Q: The target is guanylate kinase, and every structure and outcome discussed here is computed, not measured at the bench.
Target sequence: MQTVSGKVLIFSAPSGSGKSTIIGRLLERFPQLEFSISATSRAPRGTEADGREYYFLSNDDFKARAAAGEFVEWEEVYAGTCYGTLRSELKRIWDKGHVIVFDVDVKGGVNLKRIFGAQALSVFVMPPSVDELQRRLEGRGTDSPETIARRVAKAEQELAFAPQFDRVVVNDCLATAVAEAERITEAFIG
Starting binder sequence: NLEEEIDSFISLFERFLRWLRYLRAKINDGDFEDENDEDIEGTIEYFFSALFPKFEDIIEELQ

The predicted pose of the binder on its target:
């Protein structure tokens, strides 16, 4: 059986790690990178539109497609709210000769790496320390101490997943983190 | 040639738009608060500084 030739880049990060910024710089640098558009059963918010931020499905349609095997992976994150990756999305991106970019939580990242195996490179983006993460959150000045404590605790739990990723990028200095992410990406897709 | 310069501009512009839509989705999902404002601003400026020379390249092909 001829293997599918497409490649996947998976990014996960605990809160406050600057993952979105790093992905943005990679998108500018590498024309073949393309975000996967997730499917969801939640309603659009604000100006969101189908096929832009998400593929918006009713809960019943989502479940029917899941039962029909139309998802690479999916999860019901709470009752009536599902997220997943349609198999047709892989085809859409790979037919262009592009590399799929996933931005997922740490559990999703581990799961997607298991699903895609050698076709995927999984990258964990982290702050240099939990103390630095806390300082960054406090420095914004918009969150209560209780909210900061919850976010720090969640980040500590997420940091435990770092060894399960192919590569770790520590975002202490953005320029250095971007350079490292670019080297990793170029070596993989190159 | 003009066609290549237009395609280059479109490619970069589409990636910039896709990244902006990704950020909006993070805002709507409550995840944007994880980002550093100065880094986001710098990335927007980075995209614009890359787009402007491509726009100039198109203008030069028309001359």
């Amino acid at each position: 059986m001829q293997t599918v030739s497409g490649k996947v880049l998976i990014f996960s990060a605990p809160s406050g790690s600057g993952k979105s910024t790093i992905i943005g710089r990679l998108l500018e640098r590498f024309p073949q990178l393309e975000f996967s558009i997730s499917a969801t059963s939640r309603a659009p918010r604000g100006t969101e539109a189908d096929g832009r931020e998400y593929y918006f499905l009713s809960n019943d349609d989502f479940k029917a497609r899941a039962a029909a095997g139309e998802f690479v992976e999916w999860e019901e994150v709470y009752a009536g709210t599902c997220y997943g990756t349609l198999r047709s999305e892989l085809k859409r991106i790979w037919d262009k000769g592009h590399v799929i970019v996933f931005d997922v939580d740490v559990k999703g990242g581990v799961n997607l790496k298991r699903i895609f195996g050698a076709q995927a490179l999984s990258v964990f983006v982290m702050p240099p320390s939990v103390d630095e993460l806390q300082r960054r959150l406090e420095g914004r000045g918009t969150d209560s101490p209780e909210t900061i404590a919850r976010r720090v605790a969640k980040a500590e739990q997420e940091l435990a997943f770092a060894p399960q990723f192919d590569r770790v990028v520590v975002n202490d200095c953005l320029a250095t983190a971007v350079a490292e992410a670019e080297r990793i990406t170029e070596a993989f897709i190159g | 040639n003009l066609e290549e310069e237009i395609d280059s501009f479109i490619s970069l512009f589409e990636r910039f738009l896709r990244w902006l839509r990704y950020l909006r989705a993070k805002i709507n999902d409550g995840d944007f608060e994880d980002e550093n404002d100065e880094d986001i601003e710098g990335t927007i400026e980075y995209f614009f500084s890359a787009l402007f020379p491509k726009f100039e390249d198109i203008i030069e092909e028309l001359q």
Trial 1 changes R15, in the binder's first helix, to glutamate. Is R15E likely to be harmful to binding?

A: Yes, likely harmful, and the predicted loss is large. The working design stays as it is. R15's side chain hydrogen-bonds to the backbone of the target's L27 and E28, and it also rests against the target's P31. With E15 the model finds no pose it can trust, so no new contacts can be read. A likely reason is charge: glutamate puts a negative group where arginine's positive one sat beside the target's E28.

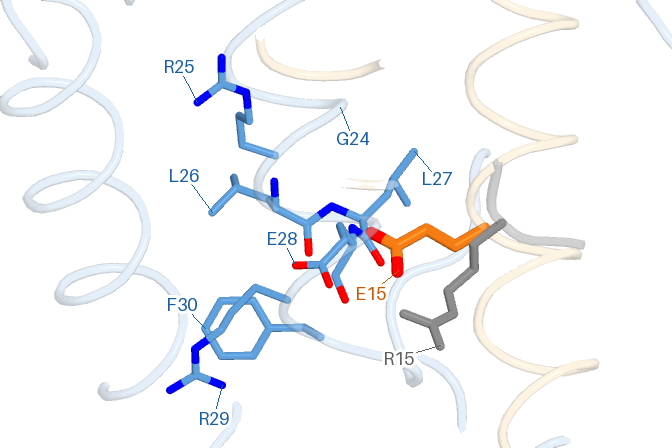
R15E, with the old side chain in gray, the new one in orange and target residues including L27 and E28 in blue. Each close-up shows one of several predicted models, with close polar atoms joined by dashes; the description keeps to bonds found in a majority of the models.

Q: Trial 2 makes two mutations further along the same helix, R24Q/K26E. Can I order the pair without worrying about losing binding?

A: Yes, predicted binding holds about steady, though with no gain the pair is not carried forward. R24 hydrogen-bonds to the target's T47 and forms a salt bridge with its E53, but also sits near the like-charged R52. Q24 keeps only faint contact with T47 and E53. K26 lies against the target's S20, close to the positive K19; E26 instead comes near D103, another negative group. Perhaps losing R24's attraction to E53 is offset by relief from R52, but the two mutations can't be separated.

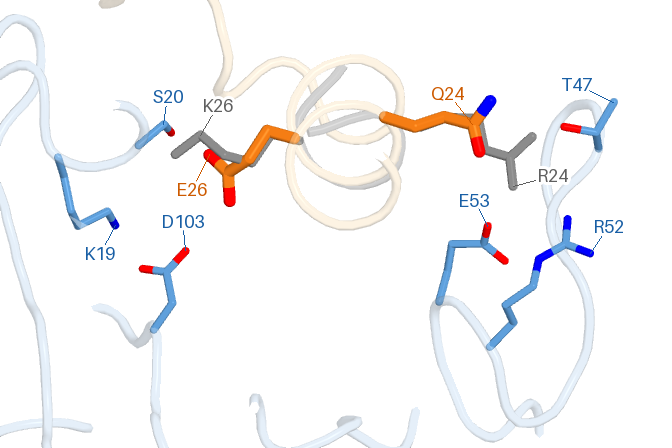
R24Q/K26E beside the target's K19, S20, T47, R52, E53 and D103.

Q: Trial 3 replaces Y22, in the middle of the first helix, with serine. Is Y22S tolerated without loss of affinity?

A: No, predicted affinity drops by a large margin, and Y22 stays. The tyrosine hydrogen-bonds to the target's S20 and D103 and packs against S20, F35 and D103. The serine variant yields no reliable pose. Serine is probably too small to replace the ring's packing, even though it keeps a hydroxyl.

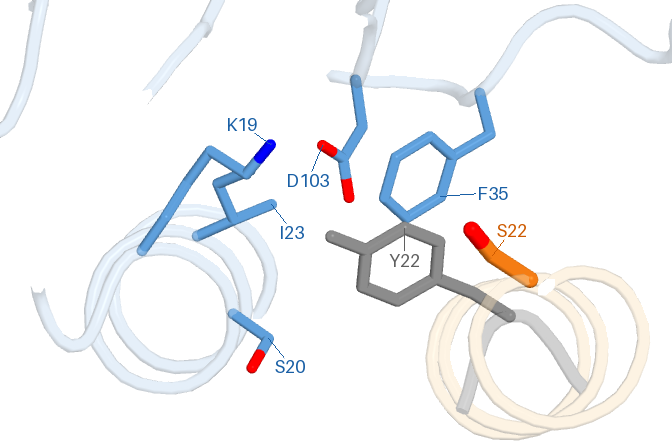
Y22S beside target residues including S20, F35 and D103.

Q: Trial 4 swaps A25, also in the first helix, for arginine. Is it correct to say that the A25R variant outperforms the working design in binding the target?

A: Incorrect; the two are predicted to be about on par, so A25 is kept. The alanine touches the target's E53, while R25 leans on the neighboring Y54. One modest contact seems to replace another, and no salt bridge with E53 appears despite the opposite charges.

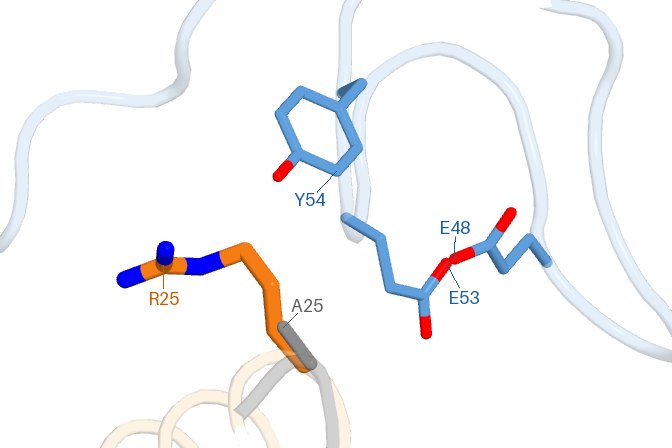
A25R beside the target's E48, E53 and Y54.

Q: Trial 5 pairs D34E, in the loop between the helices, with F47L in the second helix. Does the D34E/F47L variant gain or lose affinity compared with the working design?

A: Neither; predicted affinity is about the same, and the pair is set aside. D34 packs on the target's S15 and G16 and forms a salt bridge with R151. E34 pairs with R150 instead. F47 covers G24, L27 and E28, whereas L47 holds no lasting contact. The whole pose shifts: the binder's F16 and W19 pick up packing, while R15, W19 and Y22 each lose a hydrogen bond. Gains and losses may roughly cancel, and neither mutation can be judged alone.

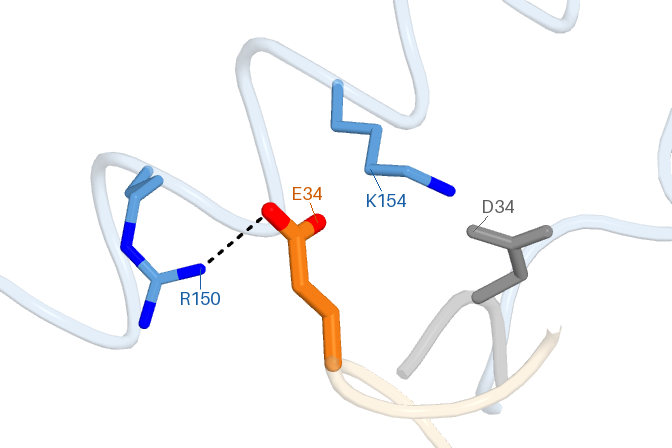
D34E beside the target's R150 and K154, with the old binder laid onto the new pose.

Q: Trial 6 turns W19, in the first helix, into threonine. Is W19T likely to be harmful to binding?

A: Yes, likely harmful, with a large predicted loss; W19 remains. The tryptophan packs on the target's G24 and L27, and its side chain hydrogen-bonds to the backbone of S20. T19 gives no dependable pose. Threonine probably has too little surface to fill the space left by the large aromatic ring.

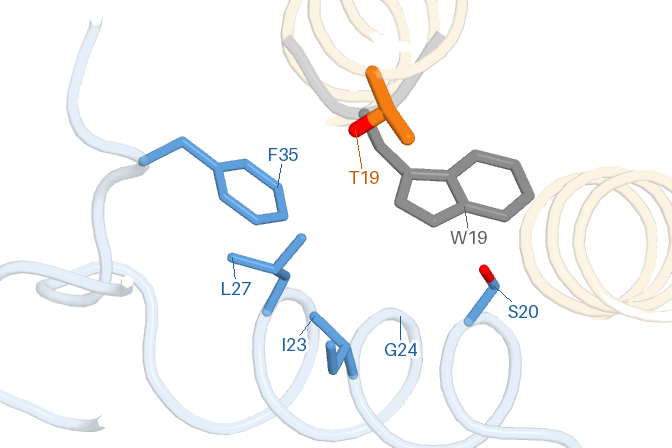
W19T beside target residues including S20, G24 and L27.

Q: Trial 7 changes R21, in the first helix, to phenylalanine. Can I order R21F without worrying about losing binding?

A: Yes, binding is predicted to improve by a large margin, and R21F joins the working design. R21 packs on the target's R52 although both are positive. F21 still packs on R52 and adds E53, and nearby R18, R24 and A25 gain packing too. The likely benefit is that an uncharged ring keeps the contact without the repulsion.

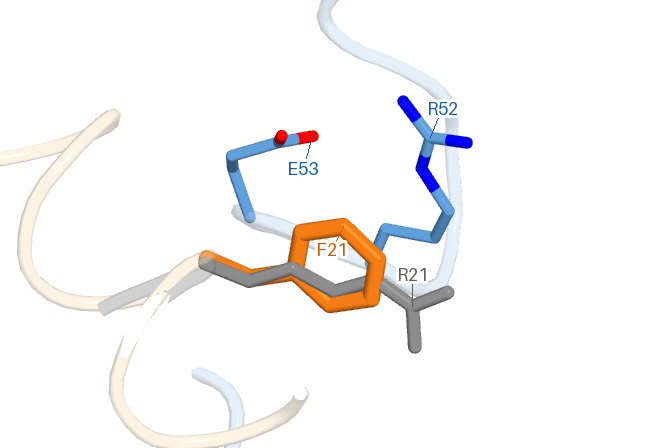
R21F beside the target's R52 and E53.

Q: Trial 8 returns to the loop with a single mutation, D34N. Is it tolerated without loss of affinity?

A: No, some affinity is predicted to be lost, and D34 is retained. In the working design D34 has a salt bridge with the target's R151, a hydrogen bond to S15 and a backbone-to-backbone hydrogen bond with G16. N34 merely packs on S15, G16 and L137. Asparagine is similar in size but uncharged, so the missing salt bridge is the likeliest cause.

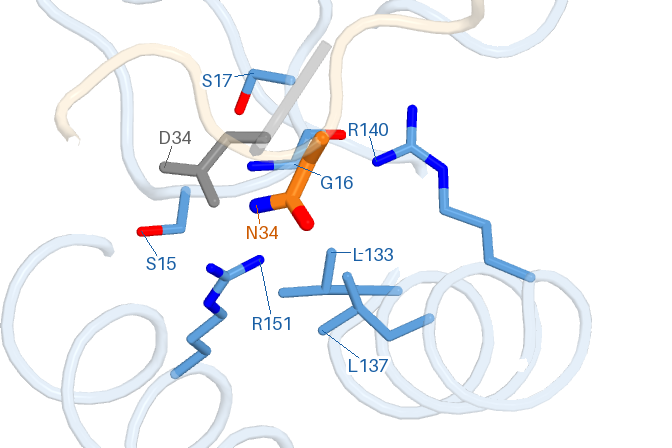
D34N beside target residues including S15, G16, L137 and R151.

Q: Trial 9 goes back to position 15 with an aromatic residue, R15Y. Is it correct to say that this variant outperforms the working design in binding the target?

A: Incorrect; it is predicted to do far worse, so R15 stays. The arginine's side chain is still bonded to the backbone of the target's L27 and E28 and packed on P31, and Y15 gives no trustworthy pose. Tyrosine is large and can hydrogen-bond, but it lacks the positive charge that suits a site beside E28, which may be what counts.

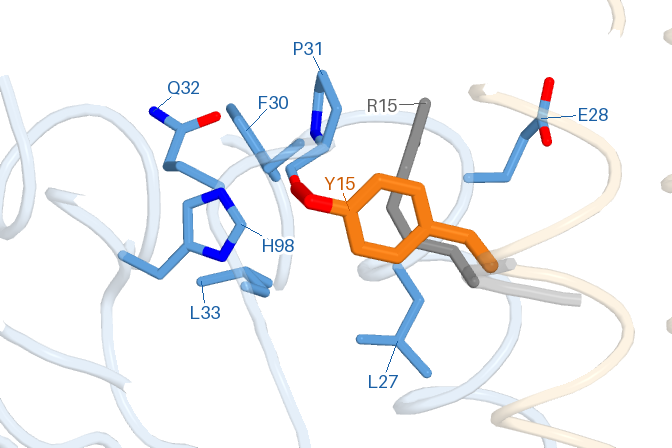
R15Y beside target residues including L27, E28 and P31.

Q: Trial 10 changes D39, in the second helix, to serine. Does the D39S variant gain or lose affinity compared with the working design?

A: It loses affinity in the prediction, and D39 is kept. D39 packs on the target's T21 and L174; S39 reaches only T21. Elsewhere, D34 loses its salt bridge with R151 and its packing on S15. Serine's shorter side chain may explain the lost L174 contact, but the contacts don't show why the loop changes as well.

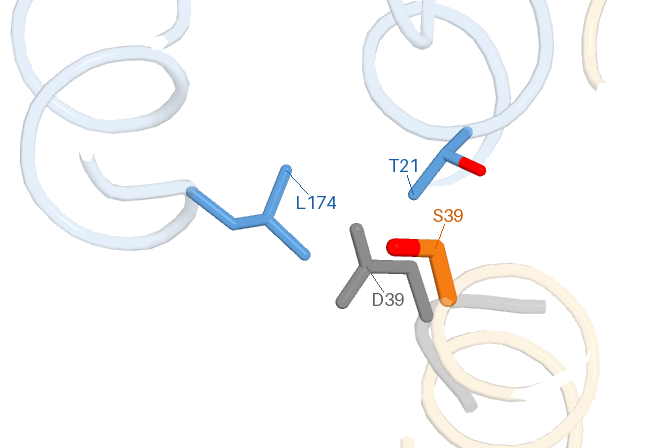
D39S beside the target's T21 and L174.

Q: Trial 11 combines F21R, which restores the starting arginine, with D39N. Is F21R/D39N likely to be harmful to binding?

A: Yes, likely harmful, with a large predicted loss; neither mutation is adopted. F21 packs on the target's R52 and E53, while R21 touches only R52, again with like charges close together. R18 and R24 lose packing as well. N39 keeps D39's contacts with T21 and L174. Renewed repulsion at R52 is a plausible cause, though the pairing leaves D39N's share unknown.

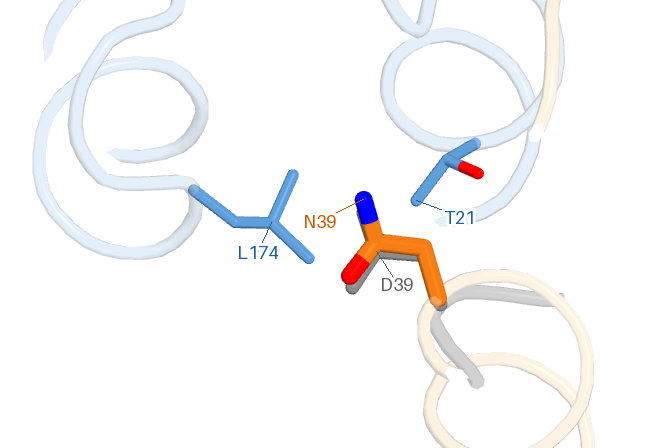
D39N beside the target's T21 and L174.

Q: Trial 12 makes two mutations in the first helix, R15K/R24I. Can I order the pair without worrying about losing binding?

A: No, binding is predicted to drop, and both arginines stay. K15 remains bonded to the backbone of the target's L27 and adds F30, P31 and L33, but gives up E28. I24 still packs on E53 but loses the salt bridge there and the hydrogen bond to T47. Isoleucine can't make such polar contacts, which may contribute, but the loss can't be divided between the two mutations.

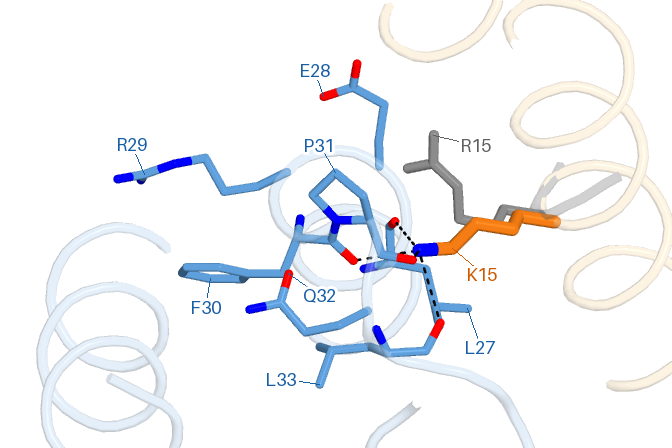
R15K beside target residues including L27, E28, F30, P31 and L33.

Q: Trial 13 also changes two first-helix arginines, this time as R18Q/R24N. Is the pair tolerated without loss of affinity?

A: Yes, and predicted affinity improves, so both mutations enter the working design. R18 packs on the target's F35, I37 and R52 and bonds to R52's backbone. Q18 moves to E34 and the backbone of F35. N24 gives up R24's salt bridge with E53 but hydrogen-bonds to both T47 and E53. Removing two positive charges from around R52 may help, though the trial can't say which mutation matters more.

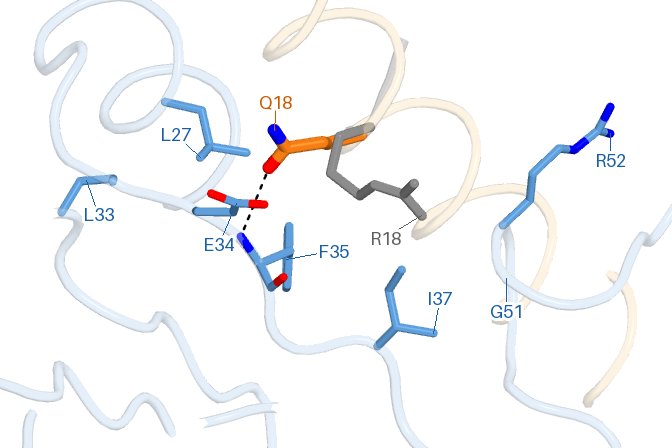
R18Q beside target residues including E34, F35, I37 and R52.

Q: Trial 14 replaces Y46, in the second helix, with valine. Is it correct to say that the Y46V variant outperforms the working design in binding the target?

A: Correct; it is predicted to bind better, and V46 is carried forward. Yet both the tyrosine and the valine pack on the target's R25 and E28, so the contacts don't explain the gain.

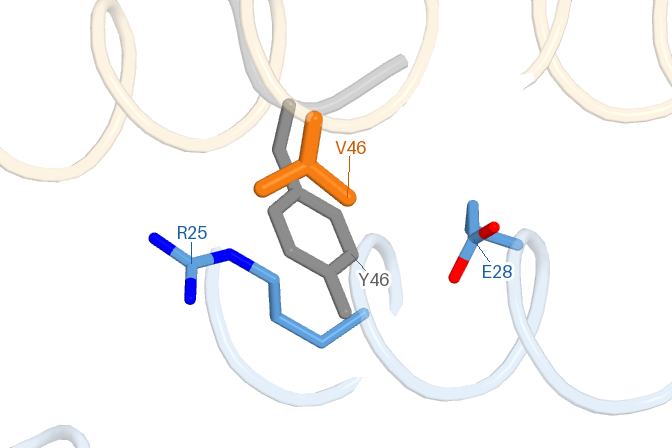
Y46V beside the target's R25 and E28.

Q: Trial 15 changes D37, near the start of the second helix, to asparagine. Does the D37N variant gain or lose affinity compared with the working design?

A: Neither; predicted affinity is about the same, and D37 stays. Neither residue holds a steady contact with the target, which fits the small effect of removing the charge.

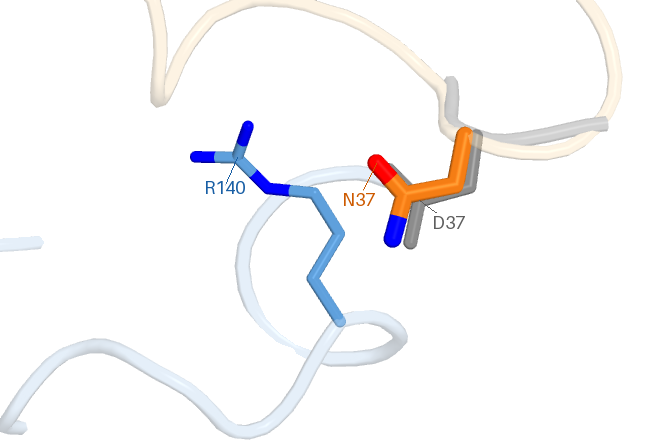
D37N beside the target's R140.

Q: Which design is the best overall, and how does it differ from the start?

A: It is the working design from trial 14, carrying R18Q, R21F, R24N and Y46V. It is predicted to bind far better than the starting design.
Final binder sequence: NLEEEIDSFISLFERFLQWLFYLNAKINDGDFEDENDEDIEGTIEVFFSALFPKFEDIIEELQ

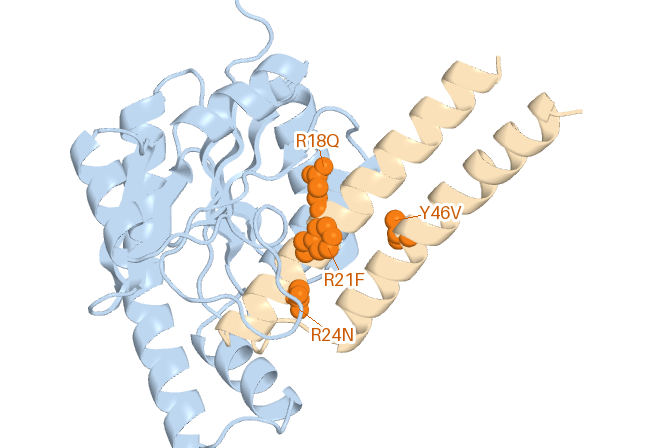
The whole final complex, with the target in pale blue, the binder in pale orange and the side chains that differ from the start as orange spheres.

Q: What does this target want from a binder?

A: The predictions favor a first helix that carries most of the interface. Position 15 wants arginine, bonded to the backbone of the target's L27 and E28: glutamate and tyrosine fare far worse, and lysine does worse in a pair. Positions 19 and 22 want their large aromatics, tryptophan and tyrosine, since small replacements cost a great deal.

Around the target's R52, the predictions favor avoiding extra positive charge. Phenylalanine suits position 21, and uncharged polar residues suit 18 and 24, though those two were improved only together. Position 24 tolerates glutamine alongside K26E, while isoleucine appears only in a losing pair.

In the loop, an acid at 34 looks better than asparagine, probably because arginines lie nearby, though the final model shows D34 only packing on S15 and G16. In the second helix, aspartate at 39 beats serine, asparagine there remains unresolved, and valine is favored at 46. Positions 25 and 37 appear tolerant of the single changes tried.

Other contacts look worth keeping but are untested: D29 with the target's R42 and R45, E33 with R151, E35 with S20, and T43 with R25.